# Design review: a minibinder against a conserved Clostridium protein

The target was a conserved protein from Clostridium.

Target sequence: MVIENLMKTKLGDSKKSNYFYRLIKNNLDIICRWDIVQIQSYGIEIERQDIFNEKLVDICRDCVKNISPDRYKVHNLLRLLYTKEVSPIHLVDIIGDYVDDYAMDFDKQIKTMAY

Starting binder sequence: SKPSKEEAIELIEEAIRVLFEEYPKEYGIILRALEKALEEGGMDEELIEAAMMSPDEAYEYIMERYKDKPVAGQGALLVLGYVFEKLNQ

Here is the predicted structure of the unmutated complex.
């Protein structure tokens, strides 16, 4: 579910690129006594639409669904990606740099729910 | 009944391949933690040991072993869930 959407346009001579930076609300499935229990999590989607001579010529999109259970941390990351005009093709690599810190947030949530 | 050690290894390797090929976006953070635990060593031996237990025993074994890293423990449980389902066919 998209709960935040930021838009930025980059203009070139004959080319226009529309960037969309979306905060996505999701559920992460975890195993508790061999049953599935869900925890709320937040992810990011980036979409780029390329327009050449007033014609849409390409759409590039990528998404990382489960970044953190902390909406504020994911929102701050979204704003950083928006400010730096990060392309969808770099999203997964950039999130990879933060994964260890975000695993700790999920660790805390799972301890509260399963232990 | 219980699998041989070699059968357990085969099923664990199959489970890992399936999880990373078919569910990388659904379980992304969990699979990242699983990958890290396998690279650091130790989890592979724990998975083999747990695969030769009953499902209830394996669950408790993993939960105790990974109580300080429950995201990695969830990765182990995904692998073992696949293994136990295959053994039950």
């Amino acid at each position: 579910m998209v709960i935040e959407n930021l838009m930025k346009t980059k203009l070139g001579d004959s080319k226009k690129s529309n960037y969309f930076y979306r905060l996505i609300k999701n559920n992460l499935d975890i195993i508790c006594r061999w049953d599935i229990v869900q925890i709320q999590s937040y992810g990011i989607e980036i979409e780029r639409q390329d327009i050449f001579n007033e014609k849409l010529v390409d759409i590039c999109r990528d998404c990382v669904k489960n970044i953190s259970p902390d909406r504020y941390k994911v929102h701050n990351l979204l704003r950083l990606l928006y400010t730096k005009e990060v392309s969808p093709i770099h999203l997964v690599d950039i999130i990879g740099d933060y994964v260890d810190d975000y695993a700790m947030d999920f660790d805390k949530q799972i301890k509260t729910m399963a232990y | 009944s219980k699998p041989s050690k070699e059968e357990a290894i085969e099923l664990i390797e199959e489970a890992i391949r399936v999880l990373f090929e078919e569910y990388p976006k659904e379980y992304g953070i969990i699979l990242r933690a699983l990958e890290k635990a396998l690279e650091e060593g130790g989890m592979d031996e724990e998975l083999i040991e747990a695969a030769m237990m009953s499902p209830d025993e394996a669950y408790e074994y993993i939960m105790e072993r990974y109580k300080d890293k429950p995201v990695a423990g969830q990765g182990a449980l995904l692998v073992l869930g696949y293994v136990f389902e295959k053994l039950n066919q």

All structures and binding effects described here were predicted by computation, and none was measured.

## 1. I29M

With I29M, the binder was expected to bind more tightly. In helix 2 of the binder, Ile29 had rested against target Leu28, Ala103 and Phe106, whereas Met29 kept only Phe106. Elsewhere, binder Asp68 gained a salt bridge to target Lys111. The unbranched, flexible methionine may have let the binder settle differently, since its own contacts did not explain the gain. The edit entered the parent sequence.

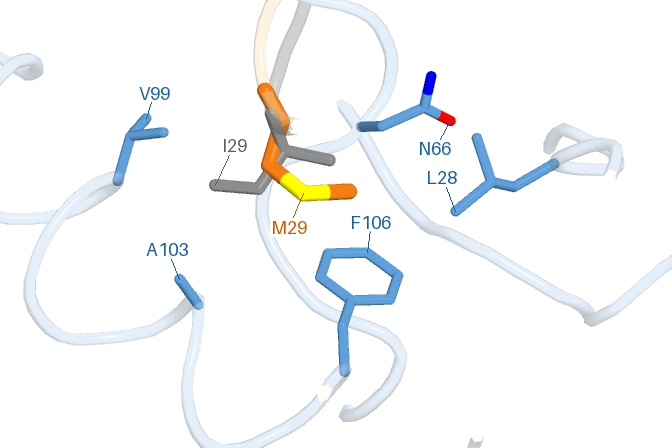
I29M beside target Leu28, Ala103 and Phe106, with the old side chain in gray, the new one in orange and target residues in blue. Only one of the repeated predictions is pictured each time, with dashes for its possible hydrogen bonds; the discussion ignores those that don't recur across predictions.

## 2. M52Q

Variant M52Q gave a large loss in predicted affinity. Neither side chain at this helix 3 position made steady contact with the target, so the interface offered no explanation. A polar amide in place of methionine may have disturbed the binder's own packing. Met52 stayed.

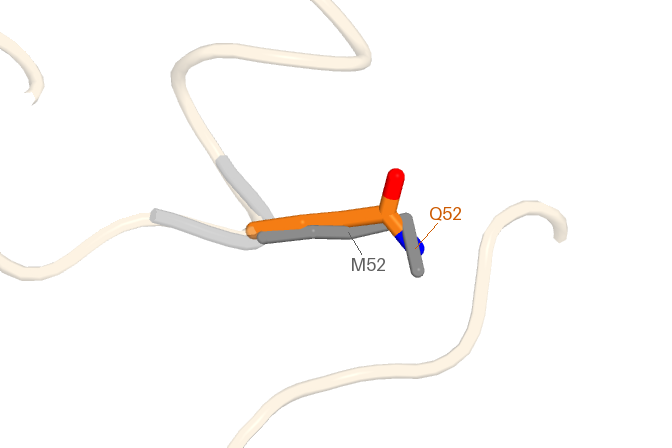
M52Q, with the old binder laid onto the new pose and no target residue near enough to draw.

## 3. K25H

Predicted binding to the target was reduced after K25H. Lys25, in a binder loop, had formed a salt bridge with target Asp62, while His25 only grazed Asp62, Cys63 and Lys65. The bridge from binder Lys36 to target Asp100 also disappeared. Histidine seemingly gave up these contacts without establishing a firm replacement, and the edit was dropped.

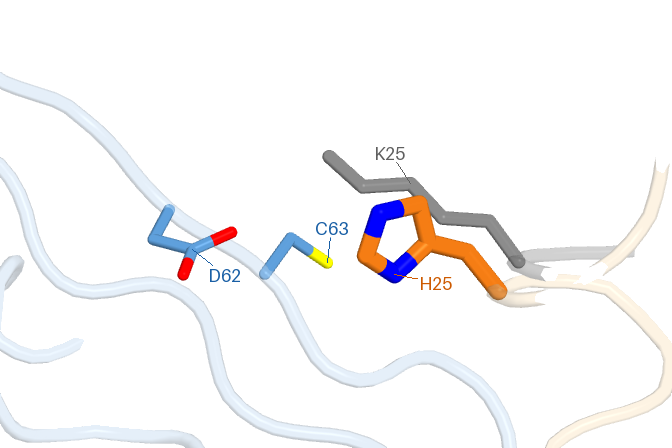
K25H near target Asp62 and Cys63.

## 4. K25H and G28L

With K25H and G28L together, the binder was expected to bind far less tightly. Binder His25 made a backbone-to-backbone hydrogen bond with target Lys65. In helix 2, where Gly28 had made no steady contact, leucine reached target Val64, Val92 and Ile95.

The pose shifted, however. Binder Glu26 and Glu60 gained contacts, but Pro55 lost its hold on target Trp34 and Tyr59 left target Cys32. The disruption along binder helix 4 probably outweighed the new packing. The pair was discarded.

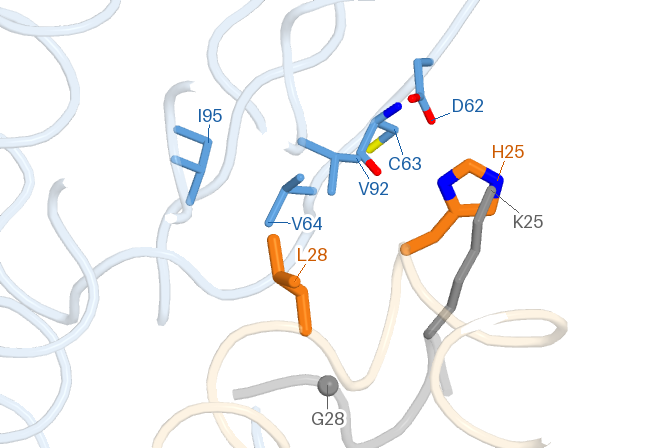
K25H and G28L with target Asp62, Cys63, Val64, Val92 and Ile95.

## 5. P24R

Variant P24R led to a loss in predicted affinity. Binder Pro24, a loop residue, had no steady partner on the target. Arginine formed a salt bridge with target Asp62, but neighboring binder Lys25 lost its own. The bridges from binder Arg32 to target Asp100 and from binder Asp68 to target Lys111 went too. Despite some added packing, the new charge appeared to cost more pairings than it supplied, and Pro24 was retained.

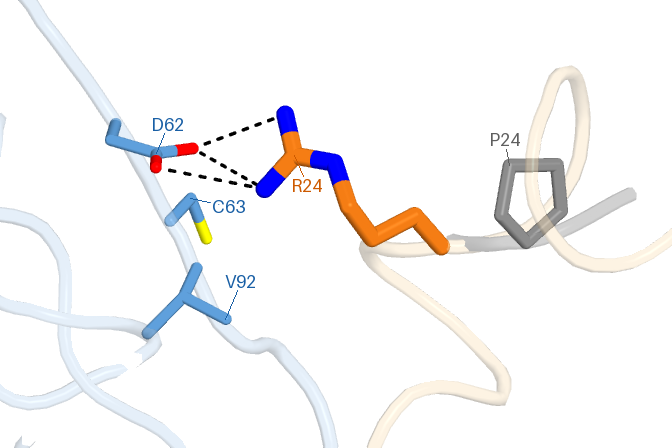
P24R near target Asp62, Cys63 and Val92.

## 6. L78F

After L78F, modelled binding weakened. Both side chains at this helix 5 position lay against target Ile31, so the larger ring found no new partner. Binder Tyr27 gained contacts with target Leu28 and Asp29, while binder Arg32 lost its bridge to target Asp100. Accommodating the ring may have unsettled the interface elsewhere. The parent sequence kept Leu78.

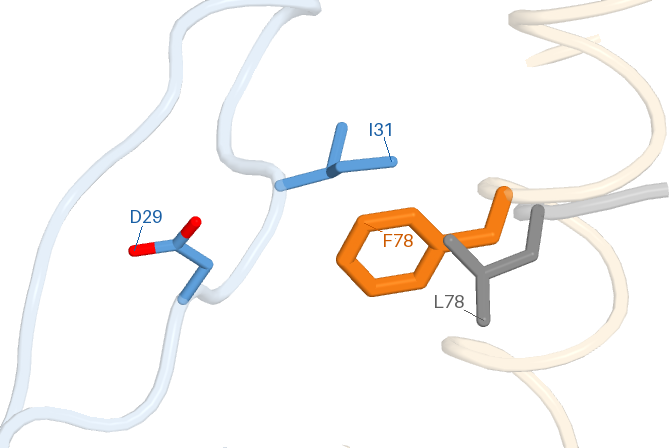
L78F beside target Asp29 and Ile31.

## 7. D56F

With D56F, much weaker binding was expected. Aspartate and phenylalanine at this helix 4 position each only brushed target Trp34, and the contacts did not account for the loss. An aromatic ring placed near the tryptophan produced no real packing, and the edit was not kept.

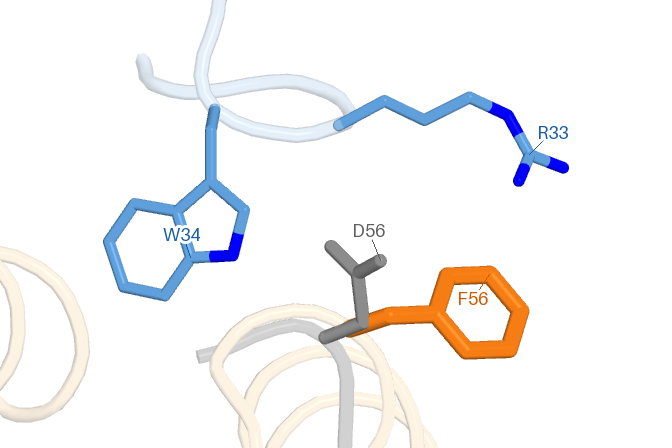
D56F near target Arg33 and Trp34.

## 8. Q74F

Variant Q74F brought a steep fall in predicted affinity. In binder helix 5, Gln74 had nestled against target Ile30 and Ile31 and hydrogen-bonded to the Ile31 backbone. The variant could not be placed reliably on the target. Phenylalanine is bulkier and its ring cannot make that bond, which suggested that this hydrophobic-looking site needed a polar partner for its backbone. Gln74 stayed.

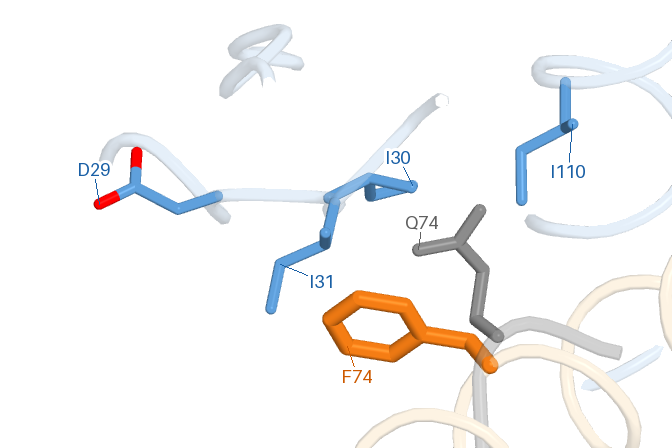
Q74F with target Asp29, Ile30, Ile31 and Ile110.

## 9. I9V and M29P

After I9V and M29P, predicted binding was greatly reduced. Binder Ile9, in helix 1, had made no steady target contact, and Met29 had leaned on target Phe106. The variant's pose was too uncertain for new contacts to be read. A smaller residue at position 9 might have loosened the fold, but this trial could not separate the edits. The parent sequence was unchanged.

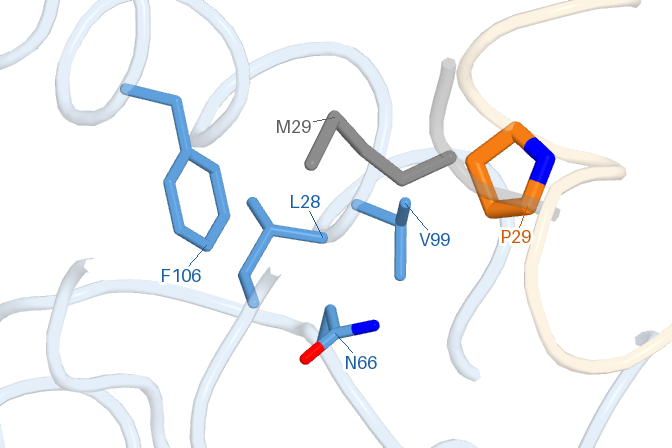
M29P, with the variant laid onto the earlier design's pose, near target Leu28, Asn66, Val99 and Phe106.

## 10. K36H

With K36H, the binder was expected to hold the target far less tightly. Lys36 in binder helix 2 had paired with target Asp100, whereas the shorter, mostly neutral histidine made no lasting contact. Binder Arg32 also lost its bridge to Asp100, and binder Asp68 its bridge to target Lys111. New contacts from the binder loop to target Cys63 and Lys65 apparently could not make up for those salt bridges. Lys36 was retained.

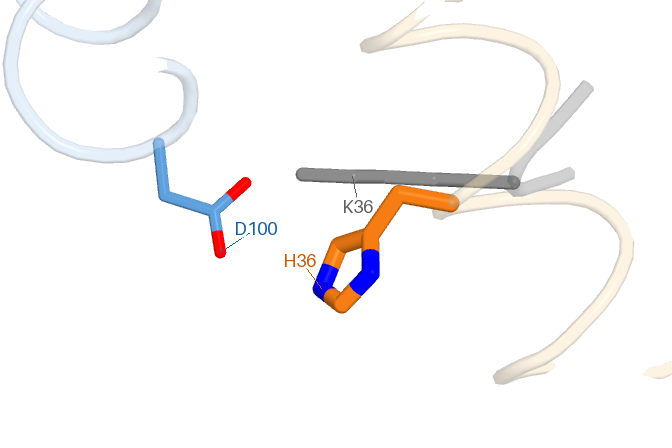
K36H near target Asp100.

## 11. G28L and G81R

The variant carrying G28L and G81R showed a gain in predicted affinity. Binder Leu28 covered target Val64 and Val92, where glycine had offered no side chain. In helix 5, Gly81 had scarcely reached target Trp34, but Arg81 lay against both Ile31 and Trp34, contributing packing with no salt bridge. Binder Lys25, Tyr27 and Met29 added contacts with target Val92, Leu28 and Ala103, respectively.

Both edits plausibly filled space over hydrophobic surface, although neither was tested alone, and G28L had fared poorly alongside K25H. Both joined the parent sequence.

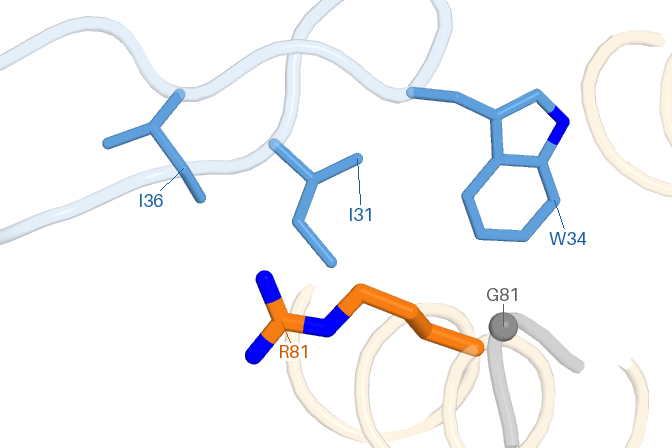
G81R beside target Ile31, Trp34 and Ile36.

## 12. M29P

After M29P, predicted binding improved. Binder Met29 had by now touched target Val99, Ala103 and Phe106, and proline exchanged Ala103 for Asn66. Binder Leu28 extended to target Val99, and binder Lys25 gained a backbone hydrogen bond with target Lys65.

Proline is often tolerated in the first turn of a helix, and here it may have steadied the start of helix 2 and the preceding loop. The opposite result in trial 9 could have reflected I9V or the absence of binder Leu28 and Arg81. Pro29 was carried forward.

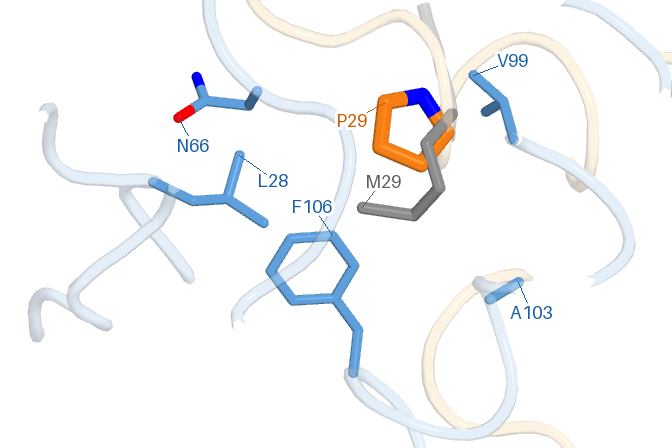
M29P among target Asn66, Val99, Ala103 and Phe106.

## 13. D56I and K67E

With D56I and K67E, the binder was expected to bind about as tightly as before. Binder residue 56 still only skimmed target Trp34, and loop residue 67 stayed against target Tyr115 with either charge. Binder Glu60 lost a salt bridge to target Arg33. Unless the edits offset each other, the earlier D56F penalty probably owed more to the ring than to the missing charge. Neither edit was adopted.

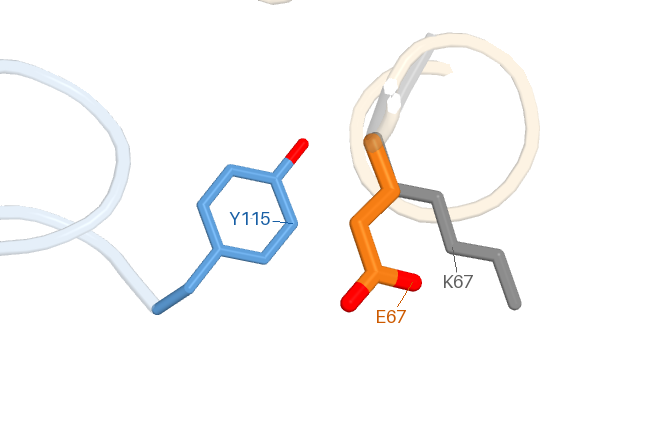
K67E beside target Tyr115.

## 14. K25D

Variant K25D came out roughly level with the parent sequence in predicted affinity. Aspartate gave up the lysine's salt bridge to target Asp62, put a like charge beside it, and lost packing on target Val64 and Val92. It preserved the contact with target Cys63 and the backbone hydrogen bond to Lys65. In this parent sequence, the loop's backbone may have mattered more than its charge. Lys25 remained.

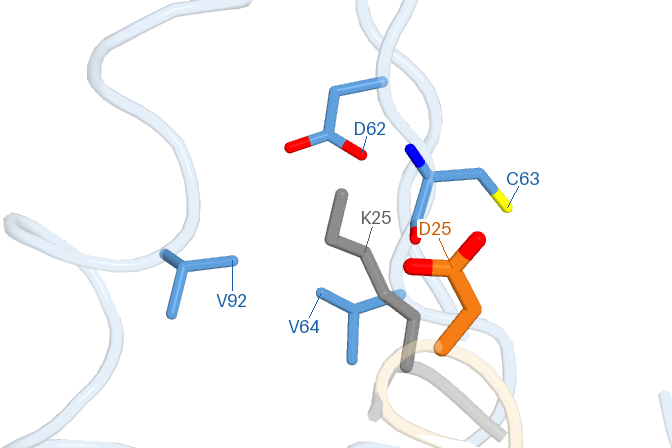
K25D near target Asp62, Cys63, Val64 and Val92.

## 15. E26F and L80K

After E26F and L80K, computed binding was essentially unchanged. In the binder loop, Phe26 kept the glutamate's contacts with target Lys65 and Asn66 and added target Leu28 and Asp29. In helix 5, Lys80 settled against target Trp34, which leucine had hardly reached. However, binder Phe84 lost Trp34 and binder Lys25 lost target Val92, so the gains and losses may have cancelled. Neither edit was kept.

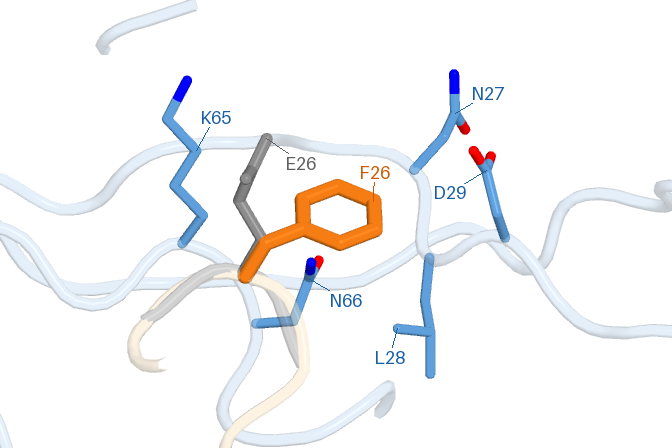
E26F with target Leu28, Asp29, Lys65 and Asn66.

## 16. K69Q and L77N

With K69Q and L77N, the binder was expected to bind much less tightly. Lys69, in a binder loop, had only grazed target Asp107, while Leu77 in binder helix 5 had sat against target Ile31 and Trp34. No reliable placement emerged for the variant. A polar asparagine over that hydrophobic patch seemed the likelier cause, although neither edit was tested alone. The parent sequence kept Lys69 and Leu77.

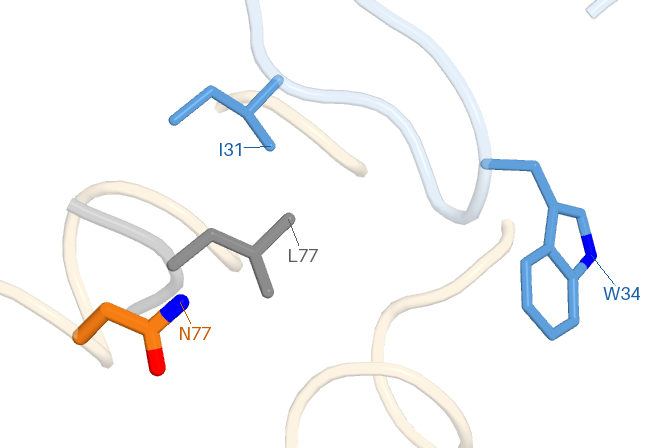
L77N near target Ile31 and Trp34.

## The resulting design

The best design came from trial 12. It differed from the start by G28L, I29P and G81R, and its predicted binding was far better, with a confidently modelled interface.

Final binder sequence: SKPSKEEAIELIEEAIRVLFEEYPKEYLPILRALEKALEEGGMDEELIEAAMMSPDEAYEYIMERYKDKPVAGQGALLVLRYVFEKLNQ

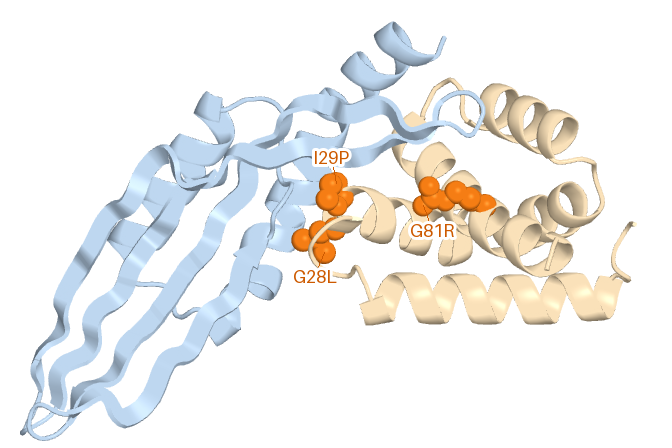
The final complex, with the target in pale blue, the binder in pale orange and the side chains changed by G28L, I29P and G81R as orange spheres.

## What the predictions favored

The predictions favored covering two hydrophobic regions of the target. Binder Leu28 and Pro29 supplied aliphatic packing over target Val64, Val92, Val99 and Phe106. Around target Ile31 and Trp34, the binder used nonpolar or aromatic residues (Pro55, Tyr59, Leu77, Leu78 and Phe84) and the long side chain of Arg81. Binder Met63, Pro70 and Val71 met the target's C-terminal stretch but were never varied.

Among polar contacts, the predictions favored a glutamine at binder position 74 bonding to the target Ile31 backbone, and long, positive side chains at 32 and 36 facing target Asp100, though only 36 was edited directly. Charge at binder position 67 appeared negotiable, as did charge at 25 once the loop was bonded to the target Lys65 backbone.

They disfavored phenylalanine at binder positions 56, 74 and 78, histidine at 25 and 36, arginine at 24, glutamine at 52 and probably asparagine at 77. New contacts brought no predicted benefit when they came at the expense of the existing hold on target Trp34 or Asp100.